# Minibinder variants against the CH domain of Rho guanine nucleotide exchange factor 6

A proline, followed by a pair of lysines, marks the loop beside the first helix of this target, the calponin-homology (CH) domain of mouse Rho guanine nucleotide exchange factor 6. That helix and loop formed the site for an 80-residue minibinder.

Target sequence: MNPEERLVTWLISLGVLESPKKTVCDPEEFLKSSLKNGVVLCKLINRLLPGSVEKYCLEPQTEADCIDNINDFLKGCATLQVEVFEPDDLYSGANFSKVLNTLLAVNKATE

Starting binder: SNGYSDKEIAEIVRRKIEEKADKLPNGPEQFILWILFSKIIKAGRKELSSVDESIEFAKEQGVSKEVLDFLYSLKRLAEN

This is the structural model for those sequences.
């Protein structure tokens, strides 16, 4: 299993990402689209470190809403001392490898 | 030739995975089945290394014996 497949499986097992209802031909693209609005990320960090994100936008409608959610996740990661990505690495897809590396590091830091 | 047989195997595998996934609770086991199907289709030429990797990952995730036995049945089907 490649890193994208492992991360998707992990997020589904935590209950923060919903299992797809059909075959997933491109797990990386599935992960990008699932994470882009920041909601799954805020749920993730709150599941791993309860109380890390007090309020986030549950139904983001704008780019600003999504970026705010992503930033809330990144702030919630502060105590883990992991290398983090920039919001645009995810939102515009500028560097999804950094996003993957951050999530793999969060997984490792929280077991 | 094998092209004809590969298409038949792919359709049989797809149908078996769909039937099995419908009976599973929502969760990572369904995703593992969908990824295995995608790997079989991509390999398409009876390349089995990705199938073995997916089975090992499923064991690591602690899938049920029923699901594990199902995965091995798909591997045997793909080997023919």
């Amino acid at each position: 299993m490649n890193p994208e497949e492992r991360l998707v499986t992990w997020l589904i097992s935590l209950g923060v990402l919903e299992s797809p209802k059909k075959t997933v031909c491109d797990p990386e693209e599935f992960l990008k689209s699932s994470l882009k609005n920041g909601v799954v990320l805020c749920k993730l960090i709150n599941r791993l470190l309860p109380g890390s994100v007090e309020k986030y936008c549950l139904e983001p409608q704008t780019e600003a809403d999504c970026i705010d959610n992503i930033n809330d996740f990144l702030k919630g990661c502060a105590t883990l001392q992991v290398e983090v990505f920039e919001p645009d690495d995810l939102y515009s897809g500028a560097n999804f490898s950094k996003v993957l590396n951050t999530l793999l590091a969060v997984n490792k830091a929280t077991e | 030739s094998n092209g004809y047989s590969d298409k038949e195997i792919a359709e049989i595998v797809r149908r078996k995975i769909e039937e099995k996934a419908d009976k599973l609770p929502n969760g990572p086991e369904q995703f593992i089945l969908w990824i295995l199907f995608s790997k079989i289709i991509k390999a398409g030429r009876k390349e089995l290394s990705s199938v073995d990797e997916s089975i090992e990952f499923a064991k690591e995730q602690g899938v049920s014996k029923e699901v594990l036995d199902f995965l091995y049945s798909l591997k045997r089907l793909a080997e023919n």

All structures and binding effects described here were computed, not observed at the bench.

The binder's second helix lay across the site, reaching both the target helix from E5 to S13 and the loop around that proline, P20. Its third helix met target M1, R6 and T9. Each design was made from the best one so far, which I call the reference, and compared with it.

## F31R and I35K

Binder F31 sat among target E5, V8, T9, I12, P20 and V24, while I35, a turn along the second helix, leaned on target E5. Against the target, F31R with I35K made for a far worse predicted binder. The model could not place it reliably. Burying charge in a largely nonpolar patch was the likely problem, though neither edit was tested alone.

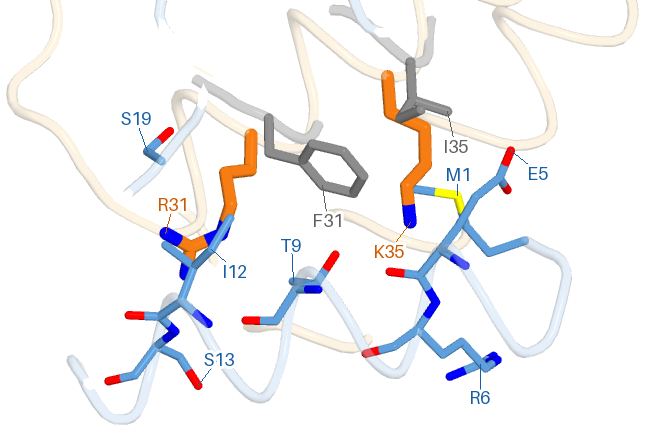
F31R and I35K laid onto the earlier pose, with old side chains gray, new ones orange and target residues, including E5, T9 and I12, blue. These views use one predicted model apiece and draw its polar contacts as dashes; the description keeps to bonds found in a majority of the models.

## F31Y and F37N

Binder F31 was edited again, this time with F37, which rested on T23 in the target loop. The binder bearing F31Y and F37N was predicted to outperform the reference by a wide margin, and both edits were carried forward.

Y31 kept target V8, T9, I12 and P20 but let go of E5 and V24. N37 stayed against target T23 and added a hydrogen bond, as suits an amide beside a threonine. Binder N26 settled against target E18 and S19, bonding to the S19 backbone, while binder G27 lost its bond to S19. Better polar pairing with the loop may have helped, but the credit could not be divided between the edits.

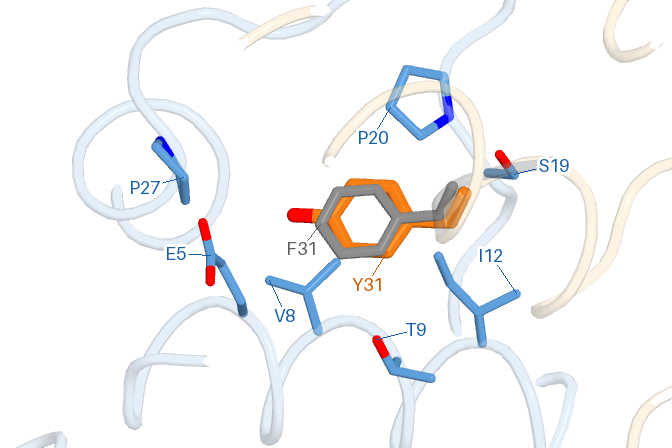
F31Y among target residues including V8, T9, I12 and P20.

## V63A

V63, in a binder loop, had no lasting contact with the target. With V63A, the binder was expected to bind much less tightly. Alanine made no steady contact either, and binder Y31 picked up target V24. These contacts did not explain the loss; perhaps the valine supported the binder's own fold.

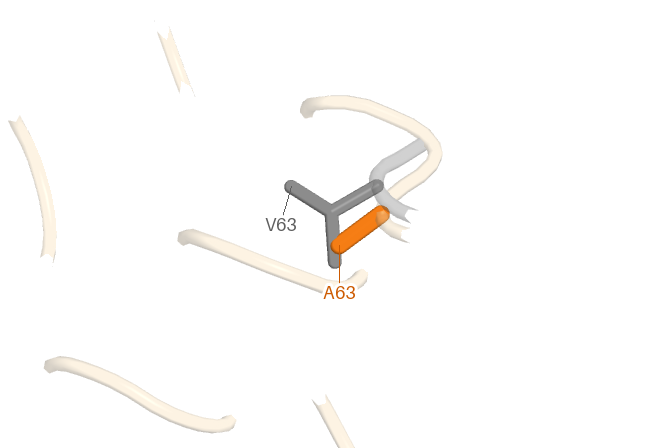
V63A, with no target residue near enough to draw.

## E60M

E60, on the binder's third helix, formed a salt bridge with target R6. Predicted affinity for the E60M variant was far lower than for the reference. Methionine found no steady partner, and binder E53 lost its hydrogen bond to the backbone of target M1. The arginine probably needed an opposite charge, which a neutral chain of similar length could not supply.

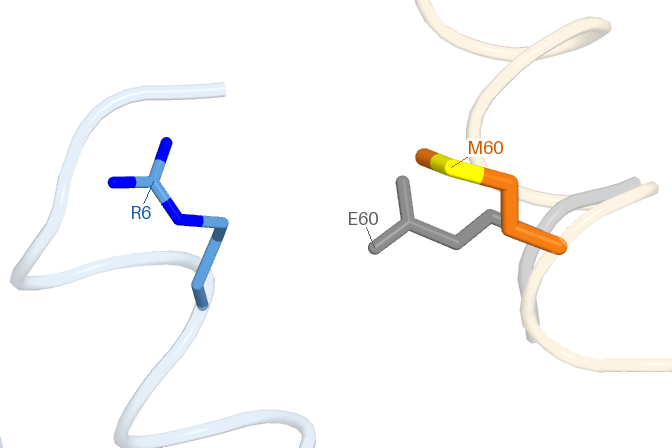
E60M beside target R6.

## S38L

S38, on the binder's second helix, only grazed target T23, V24 and C25. In the model, S38L made for a much worse binder. Leucine brushed target C25, D26 and P27 without settling against them, so I suspect the loop offered no pocket for the extra bulk.

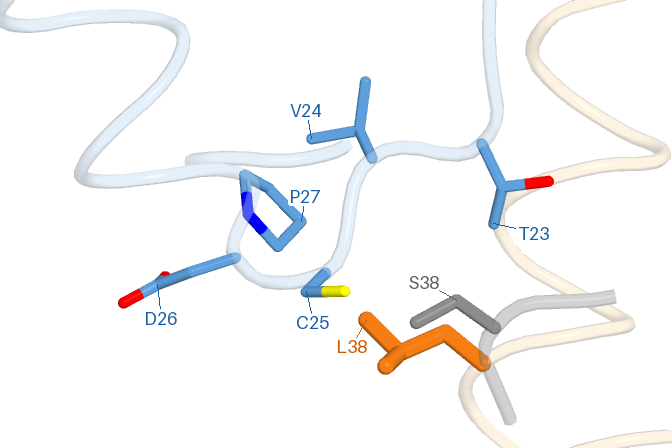
S38L alongside target residues T23 through P27.

## D22E and E60N

D22, on the binder's first helix, made glancing contact with target K21, and binder E60 paired with target R6. The design bearing D22E and E60N fell far short of the reference in the prediction. Neither new side chain held on to the target. As with E60M, the missing salt bridge was a plausible cause, although D22E may have contributed.

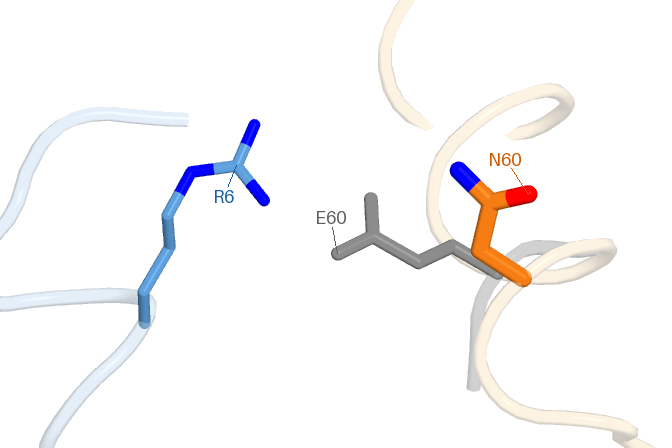
E60N beside target R6.

## N37G and K42H

Binder N37 hydrogen-bonded to target T23, and K42, farther along the same helix, lay against target C25 and bonded to its backbone. With N37G and K42H, binding was expected to be far weaker. No dependable pose emerged. The pair may have loosened the hold on the loop, and glycine may also have destabilized the helix.

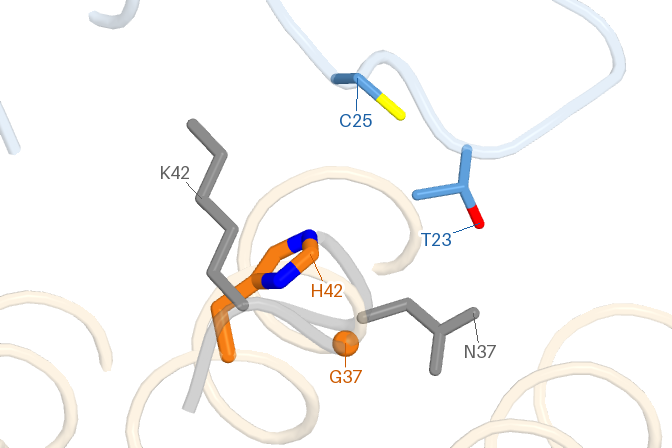
N37G and K42H with target T23 and C25.

## I41K and F57K

Binder I41 touched target T23, while F57, on the third helix, covered target M1, R6 and T9. The variant with I41K and F57K had far lower computed affinity than the reference. Its placement was too uncertain to read contacts from. Both edits traded hydrophobic surface for positive charge, which would plausibly be unwelcome near target R6.

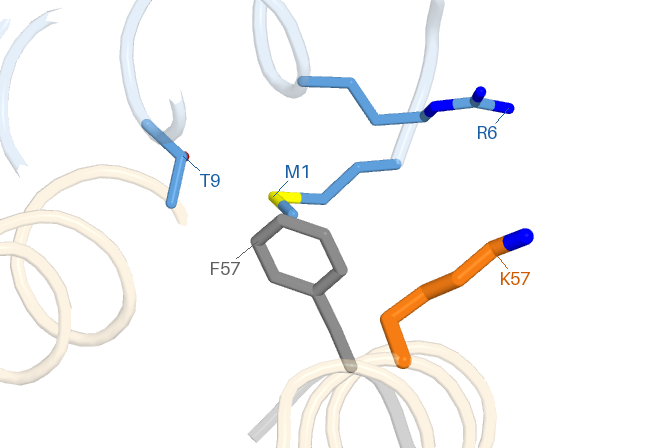
F57K with target M1, R6 and T9.

## W34H

W34, on the binder's second helix, stretched along target P20, K21, K22 and T23 and hydrogen-bonded to the P20 backbone. Against the target, W34H made for a far poorer binder in the calculation. Histidine preserved the hydrogen bond and most of the packing but lost target K21. The bond alone apparently could not stand in for the broad indole face.

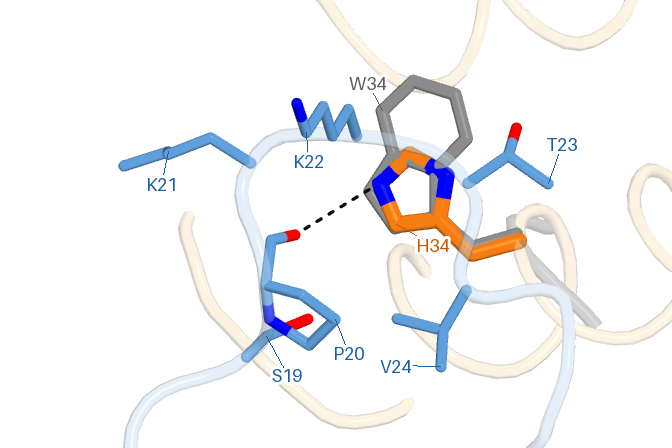
W34H against the target loop from S19 to V24.

## W34Y and I35Y

Binder W34 lined the target loop, and its neighbor I35 touched target M1 and E5. The binder bearing W34Y and I35Y was predicted to underperform the reference badly.

Y34 kept only target K21 and K22, while Y35 hydrogen-bonded to target E5 and reached V24 and P27. Binder E18 and D22 gained salt bridges to target K22, but the hydrogen bonds from binder Q30 to target S19 and binder N37 to target T23 disappeared, and Y31 left target T9. Together, the two new rings seem to have shifted the helix on the site.

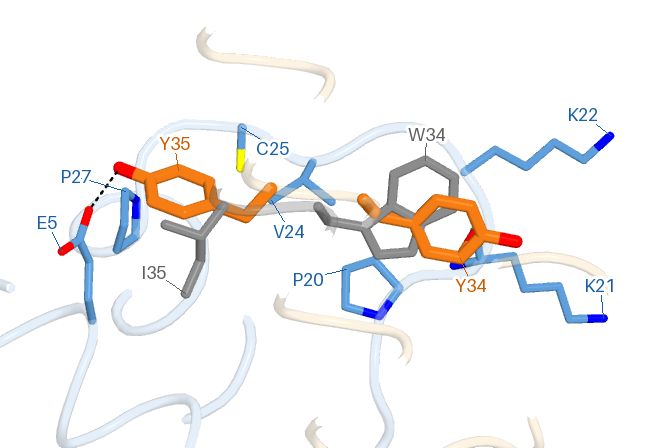
W34Y and I35Y with target residues including E5, K21, K22, V24 and P27.

## N37G and F57T

Binder N37 bonded to target T23, and binder F57 lay over target M1, R6 and T9. With N37G and F57T, the binder was expected to hold far less tightly.

G37 lost its partner and T57 retained only target M1. Binder N26 came away from target E18 and S19, although Y31 gained target E5 and binder I32 gained target M1 and T9. Shrinking side chains on both helices probably cost more than these adjustments returned.

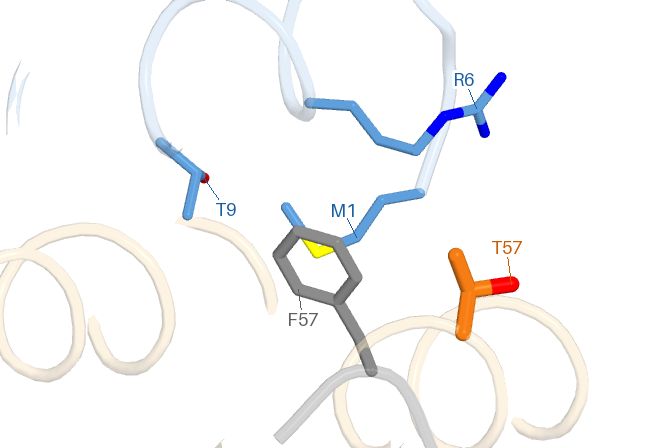
F57T with target M1, R6 and T9.

## N26S and Y31V

N26, in a binder loop, contacted target E18 and S19, and binder Y31 nestled among target V8, T9, I12 and P20. Modelled affinity with N26S and Y31V was far below that of the reference.

S26 hydrogen-bonded to both the backbone and side chain of target S19, and binder G27 regained its bond there. However, the asparagine's packing was gone and V31 did not reach target V8. The added hydrogen bonds seemingly did not make up for the lost packing.

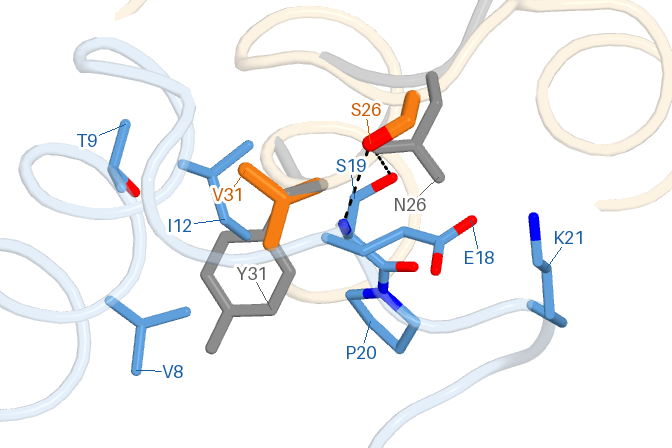
Y31V and N26S with target residues including V8, I12, E18, S19 and P20.

## P28T and Y31K

P28, at the start of the binder's second helix, rested on target I12 and S13, next to the patch occupied by binder Y31. Together, P28T and Y31K made for a far worse predicted binder. No convincing complex formed in the model. This echoed the design containing F31R and suggested that charge suits position 31 poorly, though both designs carried a second edit.

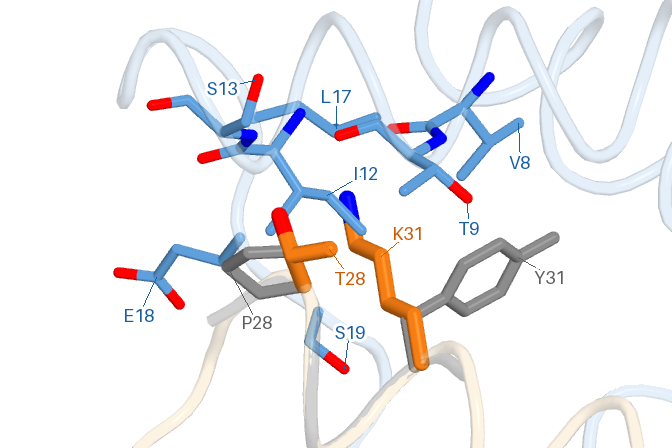
Y31K and P28T laid onto the earlier pose, near target residues including V8, T9, I12 and S13.

## W34Y and K39H

Binder W34 ran along target P20 to T23, and K39, on the same helix, formed a salt bridge with target E5. The binder bearing W34Y and K39H was predicted to perform much like the reference, which stayed in place.

Y34 packed against target K21, K22 and T23 and bonded to the K21 backbone. H39 touched target M1 and hydrogen-bonded to E5, while binder Q30 lost its bond to target S19. Tyrosine could thus serve at 34 in this setting, hinting that its earlier showing depended on the accompanying edit.

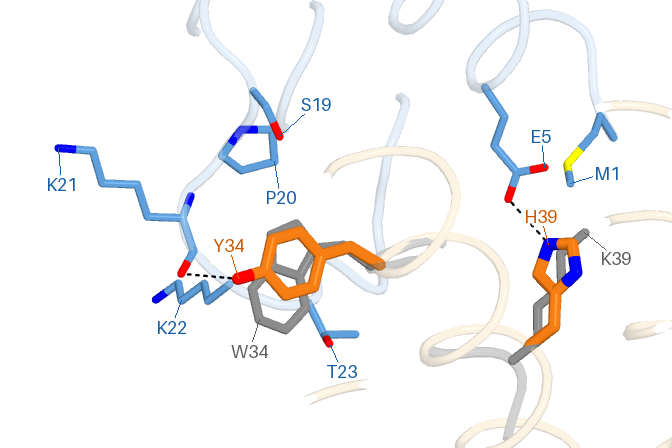
W34Y and K39H with target M1, E5 and S19 through T23.

## K46V

K46 sat in the loop after the binder's second helix, with no persistent target contact. With K46V, the binder was expected to bind more tightly, and this design became the reference. Valine also stayed clear of the target, and the only new contact was between binder K39 and target M1. An indirect effect through the loop was possible, but the contacts gave no clear explanation.

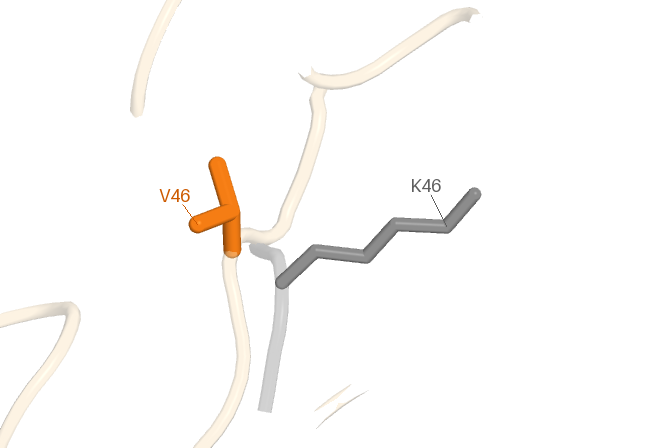
K46V, with no target residue close enough to show.

## K39R

Binder K39 now leaned on target M1 as well as pairing with E5. The K39R variant had a predicted affinity similar to that of the reference and was not kept. Arginine preserved the salt bridge and gave up target M1, suggesting that either basic side chain could satisfy the glutamate.

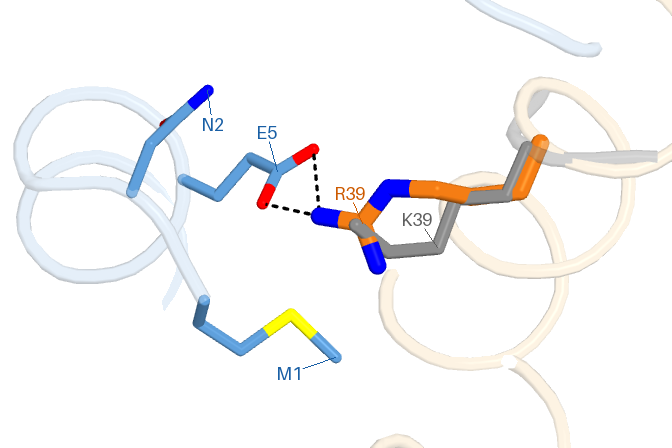
K39R with target M1, N2 and E5.

## K42G

Binder K42 lay against target C25 and hydrogen-bonded to its backbone. K42G made for an essentially unchanged binder in the model, and the reference stood. Glycine lost both interactions, so they were probably worth little. In hindsight, this cast suspicion on N37G in the earlier pairing with K42H, although histidine need not behave like glycine.

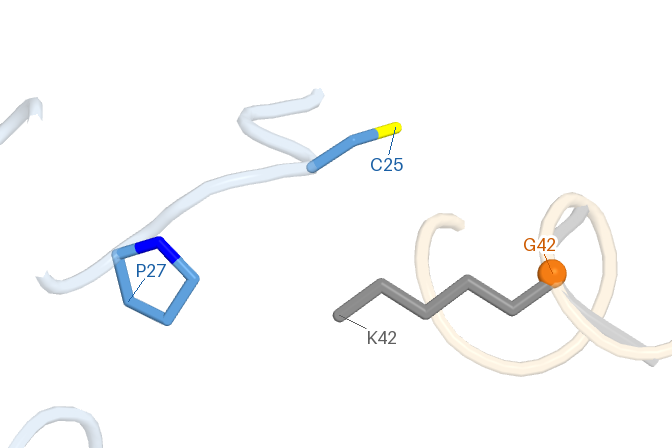
K42G near target C25 and P27.

## S38Q and E60R

In this reference, binder S38 rested against target C25, and binder E60 still paired with target R6. The design bearing S38Q and E60R was computed to trail the reference by a long way.

Q38 only skimmed target V24, and R60 had no stable partner. Binder Q30 lost its bond to target S19, and W34 lost its packing against target P20 and T23. Crowding at 38 and charge repulsion at 60 would each fit the earlier designs.

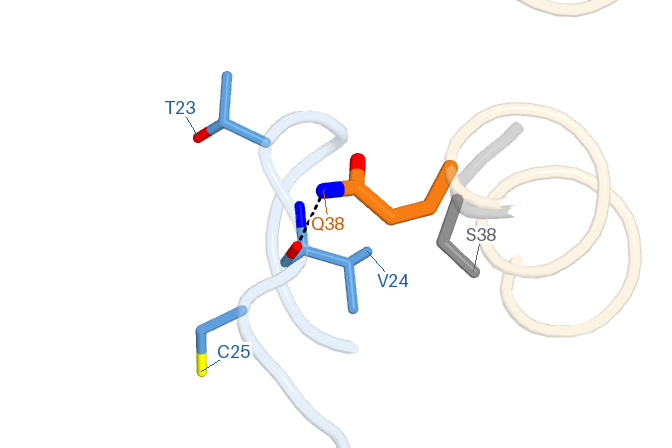
S38Q beside target T23, V24 and C25.

## F57G

The ring of binder F57 spanned target M1, R6 and T9. With F57G, the binder was expected to bind far less tightly. Glycine scarcely reached target M1. Binder Y31 gained a backbone hydrogen bond to target S19, but binder Q30, I35 and S38 lost contacts with target S19, M1 and C25, respectively. The ring probably helped seat the whole interface, and glycine may have weakened the third helix too.

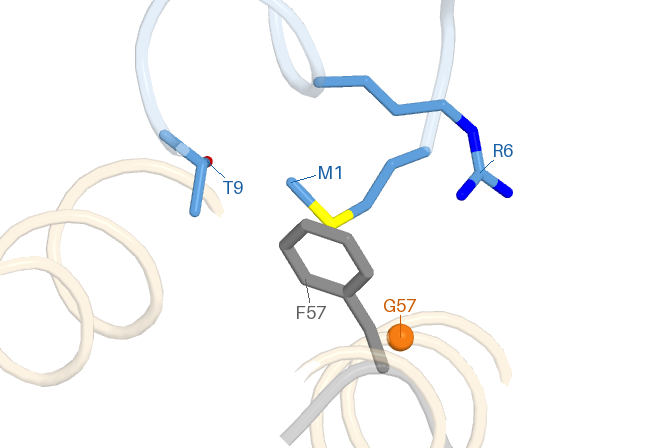
F57G with target M1, R6 and T9.

## F31Y, F37N and K46V together

The best design carried F31Y, F37N and K46V. It was predicted to bind far better than the start, with a confidently modelled interface.

Final binder: SNGYSDKEIAEIVRRKIEEKADKLPNGPEQYILWILNSKIIKAGRVELSSVDESIEFAKEQGVSKEVLDFLYSLKRLAEN

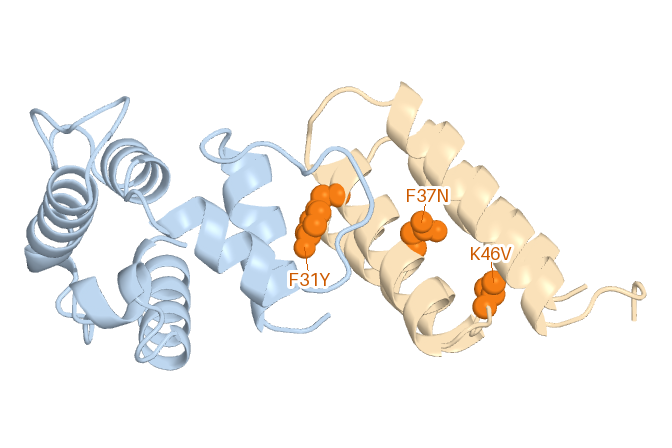
The final complex, with the target pale blue, the binder pale orange and the side chains from F31Y, F37N and K46V as orange spheres.

The predictions favored an aromatic core on the binder: tyrosine at 31 between the target helix and P20, tryptophan at 34 along the target loop, and phenylalanine at 57 over target M1, R6 and T9. Tyrosine was tolerated at 34 in one pairing. Around that core, they favored glutamate at 60 for target R6, asparagine at 37 for target T23 (introduced together with Y31), a basic or hydrogen-bonding side chain at 39 for target E5, and a small residue at 38. Binder position 42 could do without its side chain, and valine helped at 46, away from the interface.

On the same computed evidence, a binder for this site should avoid bulk at 38, loss of the acid at 60, histidine at 34, small side chains at 57 and trimming V63 to alanine. The paired edits also argued, less directly, against glycine at 37 and against positive charge in the hydrophobic positions 31, 35, 41 and 57.